The target is a YCII-related domain-containing protein from Actinomycetes, possibly a single domain of it.

Target sequence: MKYALVIFETDESRHRIRTDRVAHRAAYETWIGKIAAAGKLISGDALDTESASATTVRKTTEATPATVTYGPAHPGEETLGGWFVIDVADREEAVELAKGLGTLETIEIRPVLEGA

Starting nanobody, numbered sequentially along the chain: EVQLVESGGGLVQPGGSLTLSCAASGFTFIRATLAWYRQAPGKKRELVAGVTKDLDTAYMDSVKGRFTISRDNAKNSVYLQMNSLRAEDTAVYYCAALEVSPHFGTGWYWGQGTLVTVSS

Predicted starting complex, target first:
């Protein structure tokens, strides 16, 4: 079953990254490598989390033109930082793999729709 | 240019042994996760074994105790020792490498494959 692990940077996780960027990178490399070595990694990408790198288009009604703003769609404490798609037995395995990441990012876990 | 070149496949009797080799170039081998996959006719490609840069290993259940993955970082090579071969091990075996970076995304590099036939 395929799950998306959606990674969000938090204030705490950004402080850890700035304190030791090498350890942060190594934690992700170790975690991704173990998932991949077990044949469970489908895909993944990291995103540029600098606020200036995001552009948001909103559409609310047919009668209202789309709006374009610079910055993330949901400004706040958590910033979308990337995602991975994994292939595992069930949701419980996806949760255990997510707990295994040795960093402080928030991980939102969602099943991928079949046939999408 | 990334290259993964498999060798060592062939015809072997049930209960026999083979060693597959894969020579790699064009990427940072010592940082990659390496794996062997296989595909039998009409079947989905499946993981056989994987090894991380930290030498953590994983095996599919049906090959545990019979197959051993290893890597030689000095020769940029990965190996699969296959013992106690069975007819169901008949497949094309693919060497695969994943160069993981938070700045470049993820994706497997694949070899062309080497055929292993287990038959009387």

Nothing here is measured: every structure and every effect on binding is a computed prediction.

## Mutant 1

Problem: Does Gly105Ser + Trp108Tyr improve the binder's predicted affinity for the target?

Solution: Yes, predicted affinity improves, and this becomes the running best. Both changes lie in CDR3. Gly105 grazes target Gly44 and Asp45, while serine finds no lasting partner. Trp108 rests against target Ala36, which tyrosine only brushes. Elsewhere, binder Leu98 gains packing against target Ala36, and binder Phe104 against target Ala46, so the benefit may be indirect.

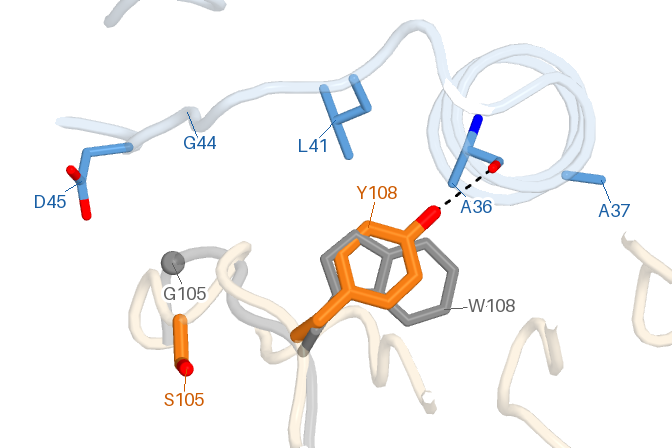
Trp108Tyr and Gly105Ser near target Ala36, Leu41, Gly44 and Asp45, with old side chains gray, new ones orange and target residues blue. Only one of the repeated predictions is pictured each time, with dashes for its possible hydrogen bonds; the text goes by what most predictions agree on, which may be fewer bonds.

## Mutant 2

Problem: Does Gly50Phe + Val51Trp + Thr52Ala show enhanced predicted affinity over the running best?

Solution: No, it is predicted to be greatly diminished, and no reliable complex emerges. In CDR2, Gly50 and Val51 lie just within reach of Ala37 on the target's helix, and Thr52 sits against target Gly33 and Lys34. The large aromatics may crowd this spot or disturb the nanobody's fold, while alanine offers less packing surface.

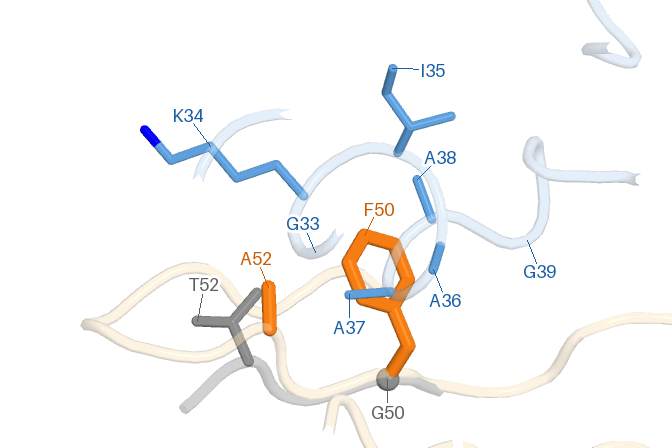
Thr52Ala and Gly50Phe, laid onto the earlier pose, beside target Gly33 through Gly39.

## Mutant 3

Problem: What is your verdict on Gly107Thr: a help, a hindrance, or neither for predicted binding?

Solution: A predicted help, and it is carried forward. Neither residue at this CDR3 position keeps hold of the target, but its neighbours shift. Binder Phe104 trades target Ala46 for His24, and binder Ser105 gains a hydrogen bond to the target's Ala46 backbone. Threonine is less flexible than glycine and may settle the loop into a better-fitting shape.

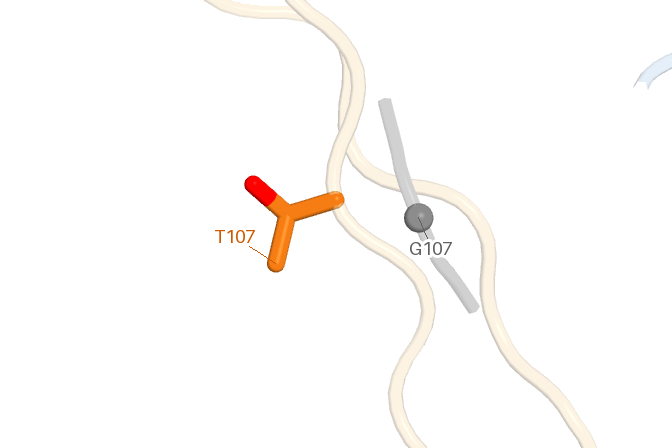
Gly107Thr, with no target residue close enough to be drawn.

## Mutant 4

Problem: Arg31Asp + Phe104Met + Ser105Met and the running best are predicted to bind about equally. True or false?

Solution: False; the mutant is predicted to bind worse. Aspartate in CDR1 forfeits Arg31's salt bridge with target Glu29, although binder Lys53 picks one up. Met104 keeps target Arg25 and Tyr28 but loses His24, and Met105 gives up the hydrogen bond to target Ala46. Any of these losses could contribute.

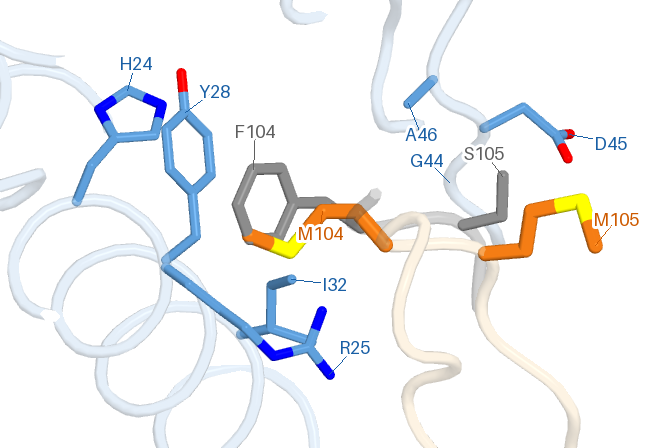
Phe104Met and Ser105Met with target His24, Arg25, Tyr28 and Gly44 through Ala46.

## Mutant 5

Problem: Where does Arg31Tyr + Gly50Ile + Tyr108Asn land relative to the running best?

Solution: Far below it in predicted binding, with no dependable placement on the target. Tyrosine lacks the charge for Arg31's salt bridge to target Glu29. Asparagine may be too short to replace the hydrogen bond Tyr108 now makes to the target's Leu41 backbone, and isoleucine adds bulk near target Ala37.

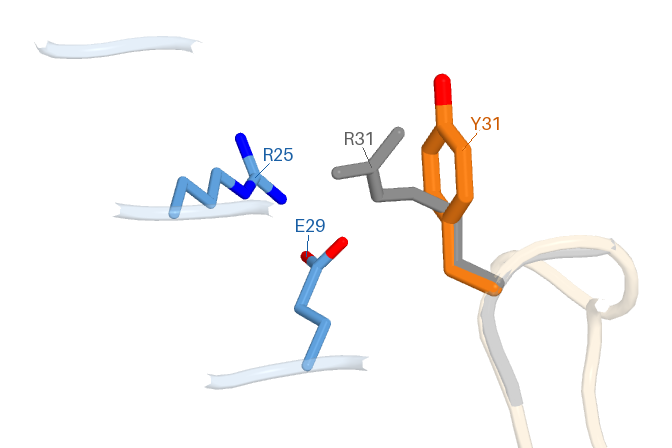
Arg31Tyr, laid onto the earlier pose, near target Arg25 and Glu29.

## Mutant 6

Problem: Could you tell me whether Thr33Val + Gly50Pro + Asp54Glu improves predicted affinity?

Solution: No, predicted affinity drops. Thr33 in CDR1 hydrogen-bonds to the target's Gly33 backbone and nestles against its Ala36 and Ala37. Valine, similar in shape but without a hydroxyl, only leans on Gly33. Pro50 meets target Ala37, yet framework Leu47 loses target Ala38 and Gly39. Glu54 preserves the hydrogen bond to target Thr30, making the other changes likelier causes.

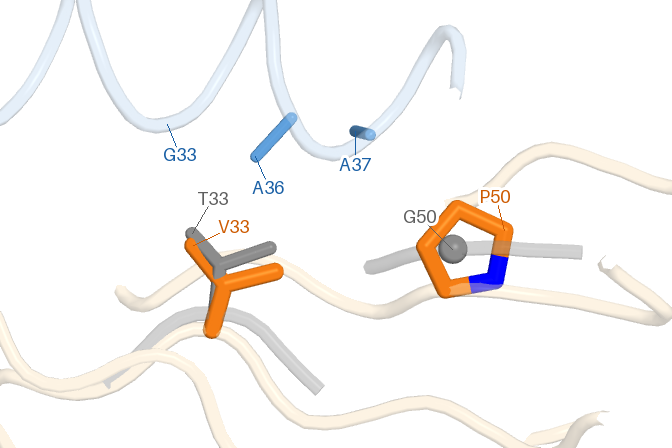
Thr33Val and Gly50Pro beside target Gly33, Ala36 and Ala37.

## Mutant 7

Problem: Does Phe104Asp show enhanced computed affinity over the running best?

Solution: No, computed affinity is diminished. The phenylalanine ring lies against His24, Arg25 and Tyr28 of the target's helix, whereas aspartate merely skims the target strand from Gly44 to Ala46. Despite the positive charge of Arg25, this patch appears to prefer a sizeable nonpolar partner to a short acid.

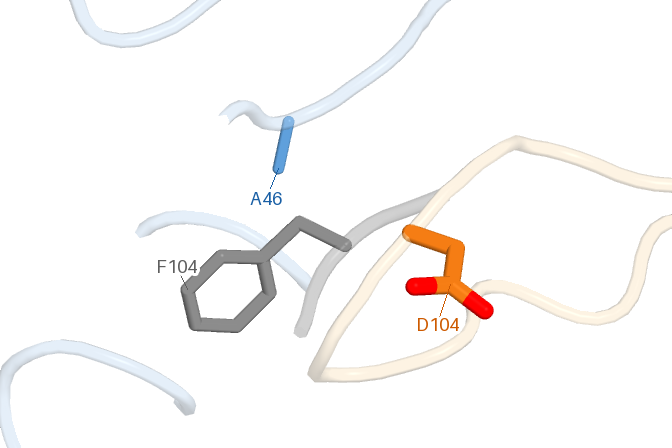
Phe104Asp near target Ala46, with the old binder laid onto the new pose.

## Mutant 8

Problem: Is Thr52Ala + Asp56Glu + Val100Gln a help, a hindrance, or neither?

Solution: A large hindrance to predicted binding. Ala52 retains only a faint touch of target Gly33 and Lys34, while Glu56 keeps the salt bridge to Lys34. In CDR3, Gln100 still meets target Ile32 and adds a hydrogen bond to the target's Glu29 backbone, but binder Asp54 and Pro102 lose target Thr30 and Arg25, respectively. Looser packing and a polar group beside Ile32 may outweigh the new contacts.

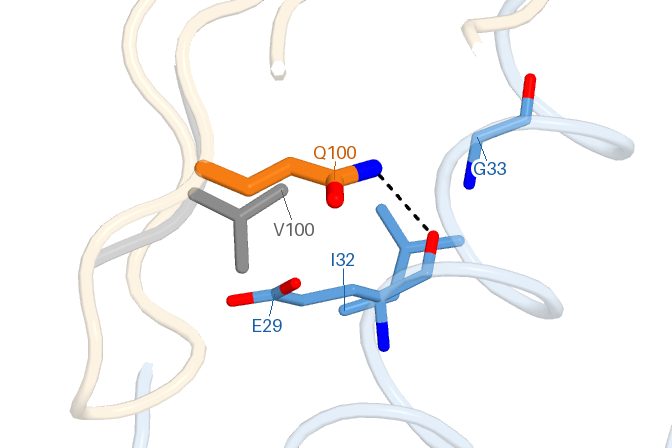
Val100Gln with target Glu29, Ile32 and Gly33.

## Mutant 9

Problem: Gly50Glu + Ser105Asp matches the running best in predicted binding. True or false?

Solution: False; it is predicted to bind far worse, and no trustworthy bound structure results. Glutamate brings size and charge near target Ala37. Aspartate replaces a serine that hydrogen-bonds to the target's Ala46 backbone, and might also be repelled by target Asp45. The two effects cannot be separated.

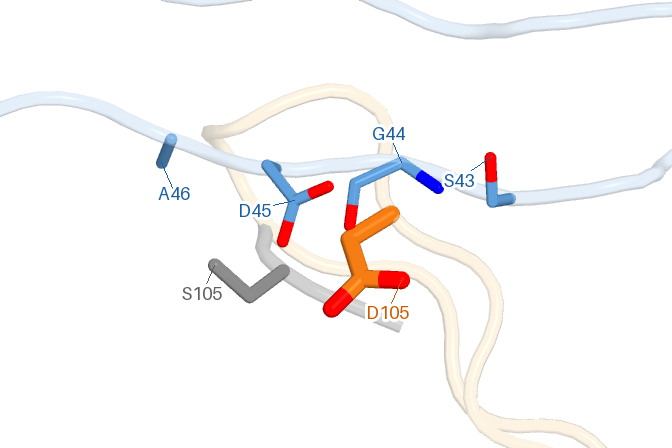
Ser105Asp, laid onto the earlier pose, beside target Ser43 through Ala46.

## Mutant 10

Problem: Where does Leu98Ile land relative to the running best?

Solution: On par in predicted binding, so leucine stays. This CDR3 residue touches target Ala36 and Leu41, and isoleucine keeps only Ala36. The site seems to tolerate a differently branched hydrophobic side chain of the same size.

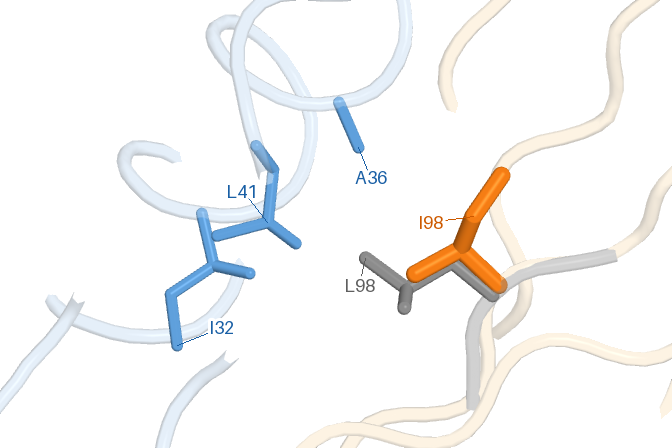
Leu98Ile with target Ile32, Ala36 and Leu41.

## Mutant 11

Problem: Does Phe104Arg + Thr106Arg improve the binder's modelled affinity?

Solution: No, modelled affinity drops sharply. Thr106 in CDR3 fits against target Leu41 and Gly44, bonding to the Gly44 backbone through both its own backbone and its hydroxyl. Arginine there makes only glancing contact, and Arg104 abandons target His24, Arg25 and Tyr28. Long charged side chains seem to loosen the loop from strand and helix together.

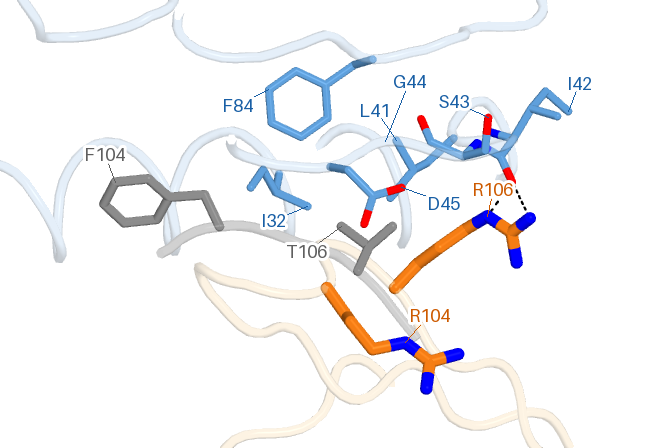
Thr106Arg and Phe104Arg with target Ile32, Leu41, Gly44 and Phe84.

## Mutant 12

Problem: Does Phe104Leu + Ser105Asn + Tyr108Trp show enhanced predicted affinity over the running best?

Solution: Yes, predicted affinity is enhanced, and all three changes are kept. Leu104 loses target His24 but holds Arg25 and Tyr28, and Asn105 preserves the hydrogen bond to target Ala46. The restored Trp108 keeps tyrosine's bond to the target's Leu41 backbone, also bonds to the Ile42 backbone, and covers Ala36. Binder Thr106 gains target Ile32, while binder Asp54 loses target Thr30. Tryptophan plausibly contributes, but no change is tested alone.

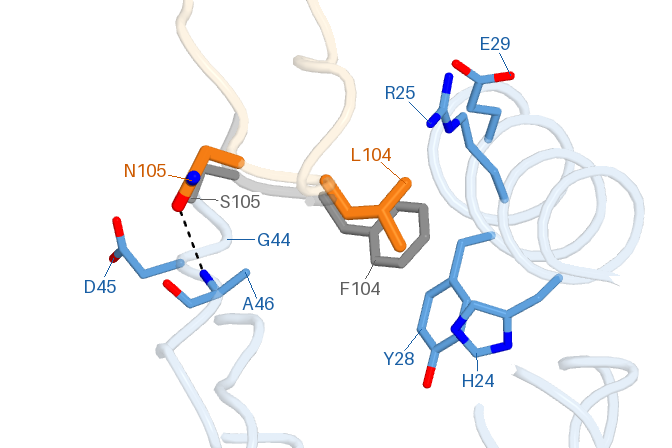
Phe104Leu and Ser105Asn with target His24, Arg25, Tyr28 and Ala46.

## Mutant 13

Problem: What is your verdict on Thr33Asp + Pro102Tyr + Asn105Phe: help, hindrance, or neither?

Solution: A severe predicted hindrance, leaving the binding arrangement uncertain. All three original residues engage the target: Thr33 at Gly33, Ala36 and Ala37, Pro102 at Arg25, and Asn105 at the Ala46 backbone. A charge facing alanines, the loss of proline's rigidity in CDR3, or a ring that cannot hydrogen-bond could each be responsible.

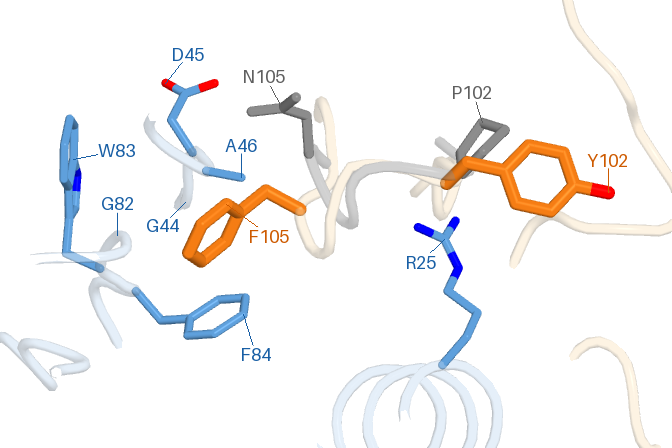
Asn105Phe and Pro102Tyr with target Arg25, Gly44 through Ala46, and Phe84.

## Mutant 14

Problem: Asp56Met + Thr106Asn and the running best are expected to bind about equally. True or false?

Solution: False; the mutant is expected to bind far worse. Methionine touches target Lys34 but cannot form aspartate's salt bridge. Asn106 keeps the backbone pairing with target Gly44, yet loses threonine's side-chain hydrogen bond and its packing against target Ile32, Leu41 and Gly44. Binder Leu104 also leaves target Arg25 and Tyr28. Backbone pairing apparently cannot offset these losses.

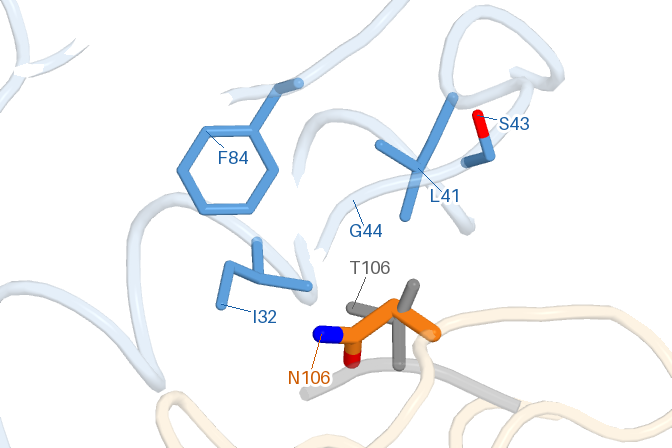
Thr106Asn with target Ile32, Leu41, Ser43, Gly44 and Phe84.

## Mutant 15

Problem: Where does Ala58Lys + Pro102Asn + Thr106Gln land relative to the running best?

Solution: Far below it in computed binding. Lys58 in CDR2 adds target Ala37 to the existing Ala38 contact, but Asn102 hardly reaches target Arg25. Gln106 lies against target Leu41, Gly44 and Phe84 without threonine's hydrogen bonds, and binder Trp108 loses its bond to target Leu41. As in mutants 11 and 14, a longer residue at 106 may spoil the fit to the strand, though it never changes alone.

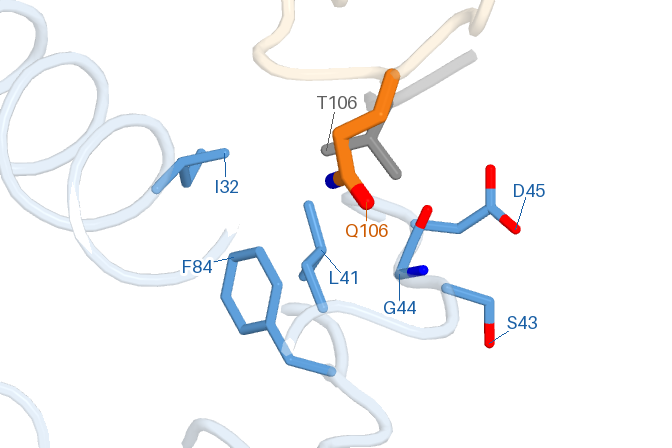
Thr106Gln with target Ile32, Leu41, Gly44 and Phe84.

## Mutant 16

Problem: Could you tell me whether Asp56Glu + Asn105Ser improves predicted affinity?

Solution: No, predicted affinity is steady, and the running best stands. Glutamate keeps the salt bridge with target Lys34, and serine the hydrogen bond to target Ala46. This hints that Asp56Glu is not the main trouble in mutant 8, nor Ser105Asn the main benefit in mutant 12.

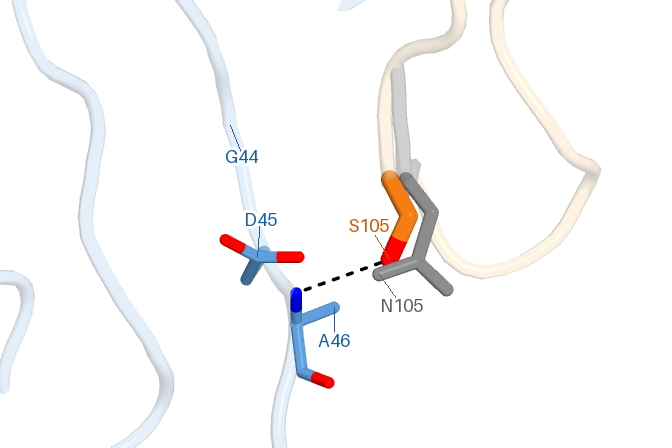
Asn105Ser beside target Gly44, Asp45 and Ala46.

## Mutant 17

Problem: Does Thr28Ser + Phe29Ile + Glu99Arg show enhanced predicted affinity over the running best?

Solution: No, predicted affinity is comparable, and the changes are not kept. Binder positions 28 and 29 in CDR1 and 99 in CDR3 have no persistent target partner before or after. Binder Asp56 loses its salt bridge to target Lys34 at no evident cost, suggesting that this pairing is dispensable.

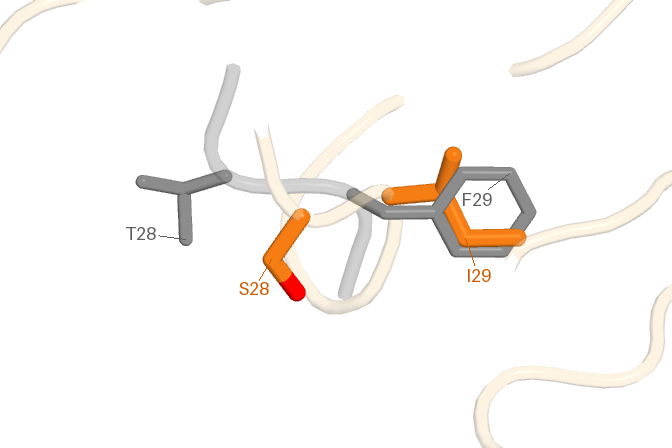
Thr28Ser and Phe29Ile, with no target residue near enough to be drawn.

## What the predictions favor

The overall best is mutant 12, predicted to bind far better than the start, from which it differs by Phe104Leu + Gly105Asn + Gly107Thr.

Final sequence: EVQLVESGGGLVQPGGSLTLSCAASGFTFIRATLAWYRQAPGKKRELVAGVTKDLDTAYMDSVKGRFTISRDNAKNSVYLQMNSLRAEDTAVYYCAALEVSPHLNTTWYWGQGTLVTVSS

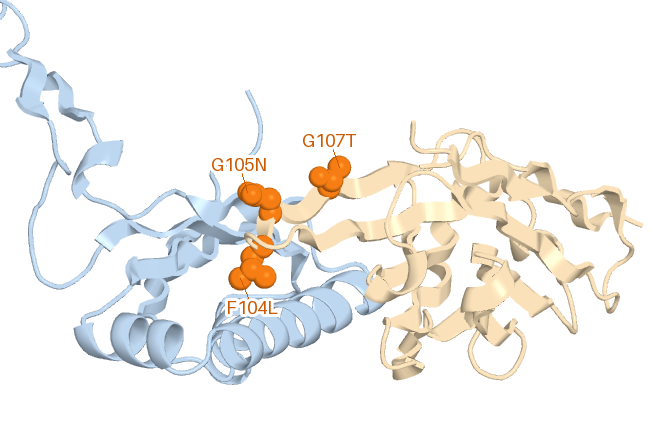
The whole final complex, target pale blue and binder pale orange, with side chains that differ from the start as orange spheres.

The predictions favor a CDR3 that hydrogen-bonds to the target's backbone from Leu41 to Ala46, using threonine at 106, serine or asparagine at 105, and tryptophan or tyrosine at 108. Threonine at 107 helps without direct contact, perhaps by shaping the loop. Nonpolar residues cover the target's helix: leucine or phenylalanine at 104, proline at 102, valine at 100, and leucine or isoleucine at 98.

Binder Thr33, Leu47, Thr52 and Ala58 fit against the target's stretch from Gly33 to Gly39, which is rich in small residues. Binder Arg31 pairs with target Glu29, and an acid at 56 with target Lys34, though the latter pairing seems optional.

The predictions disfavor aspartate at binder position 104. On the less direct evidence of combined changes, they also advise against replacing Gly50, lengthening Thr106, losing the hydroxyl at 33 or 52, or putting an acidic or bulky nonpolar residue at 105.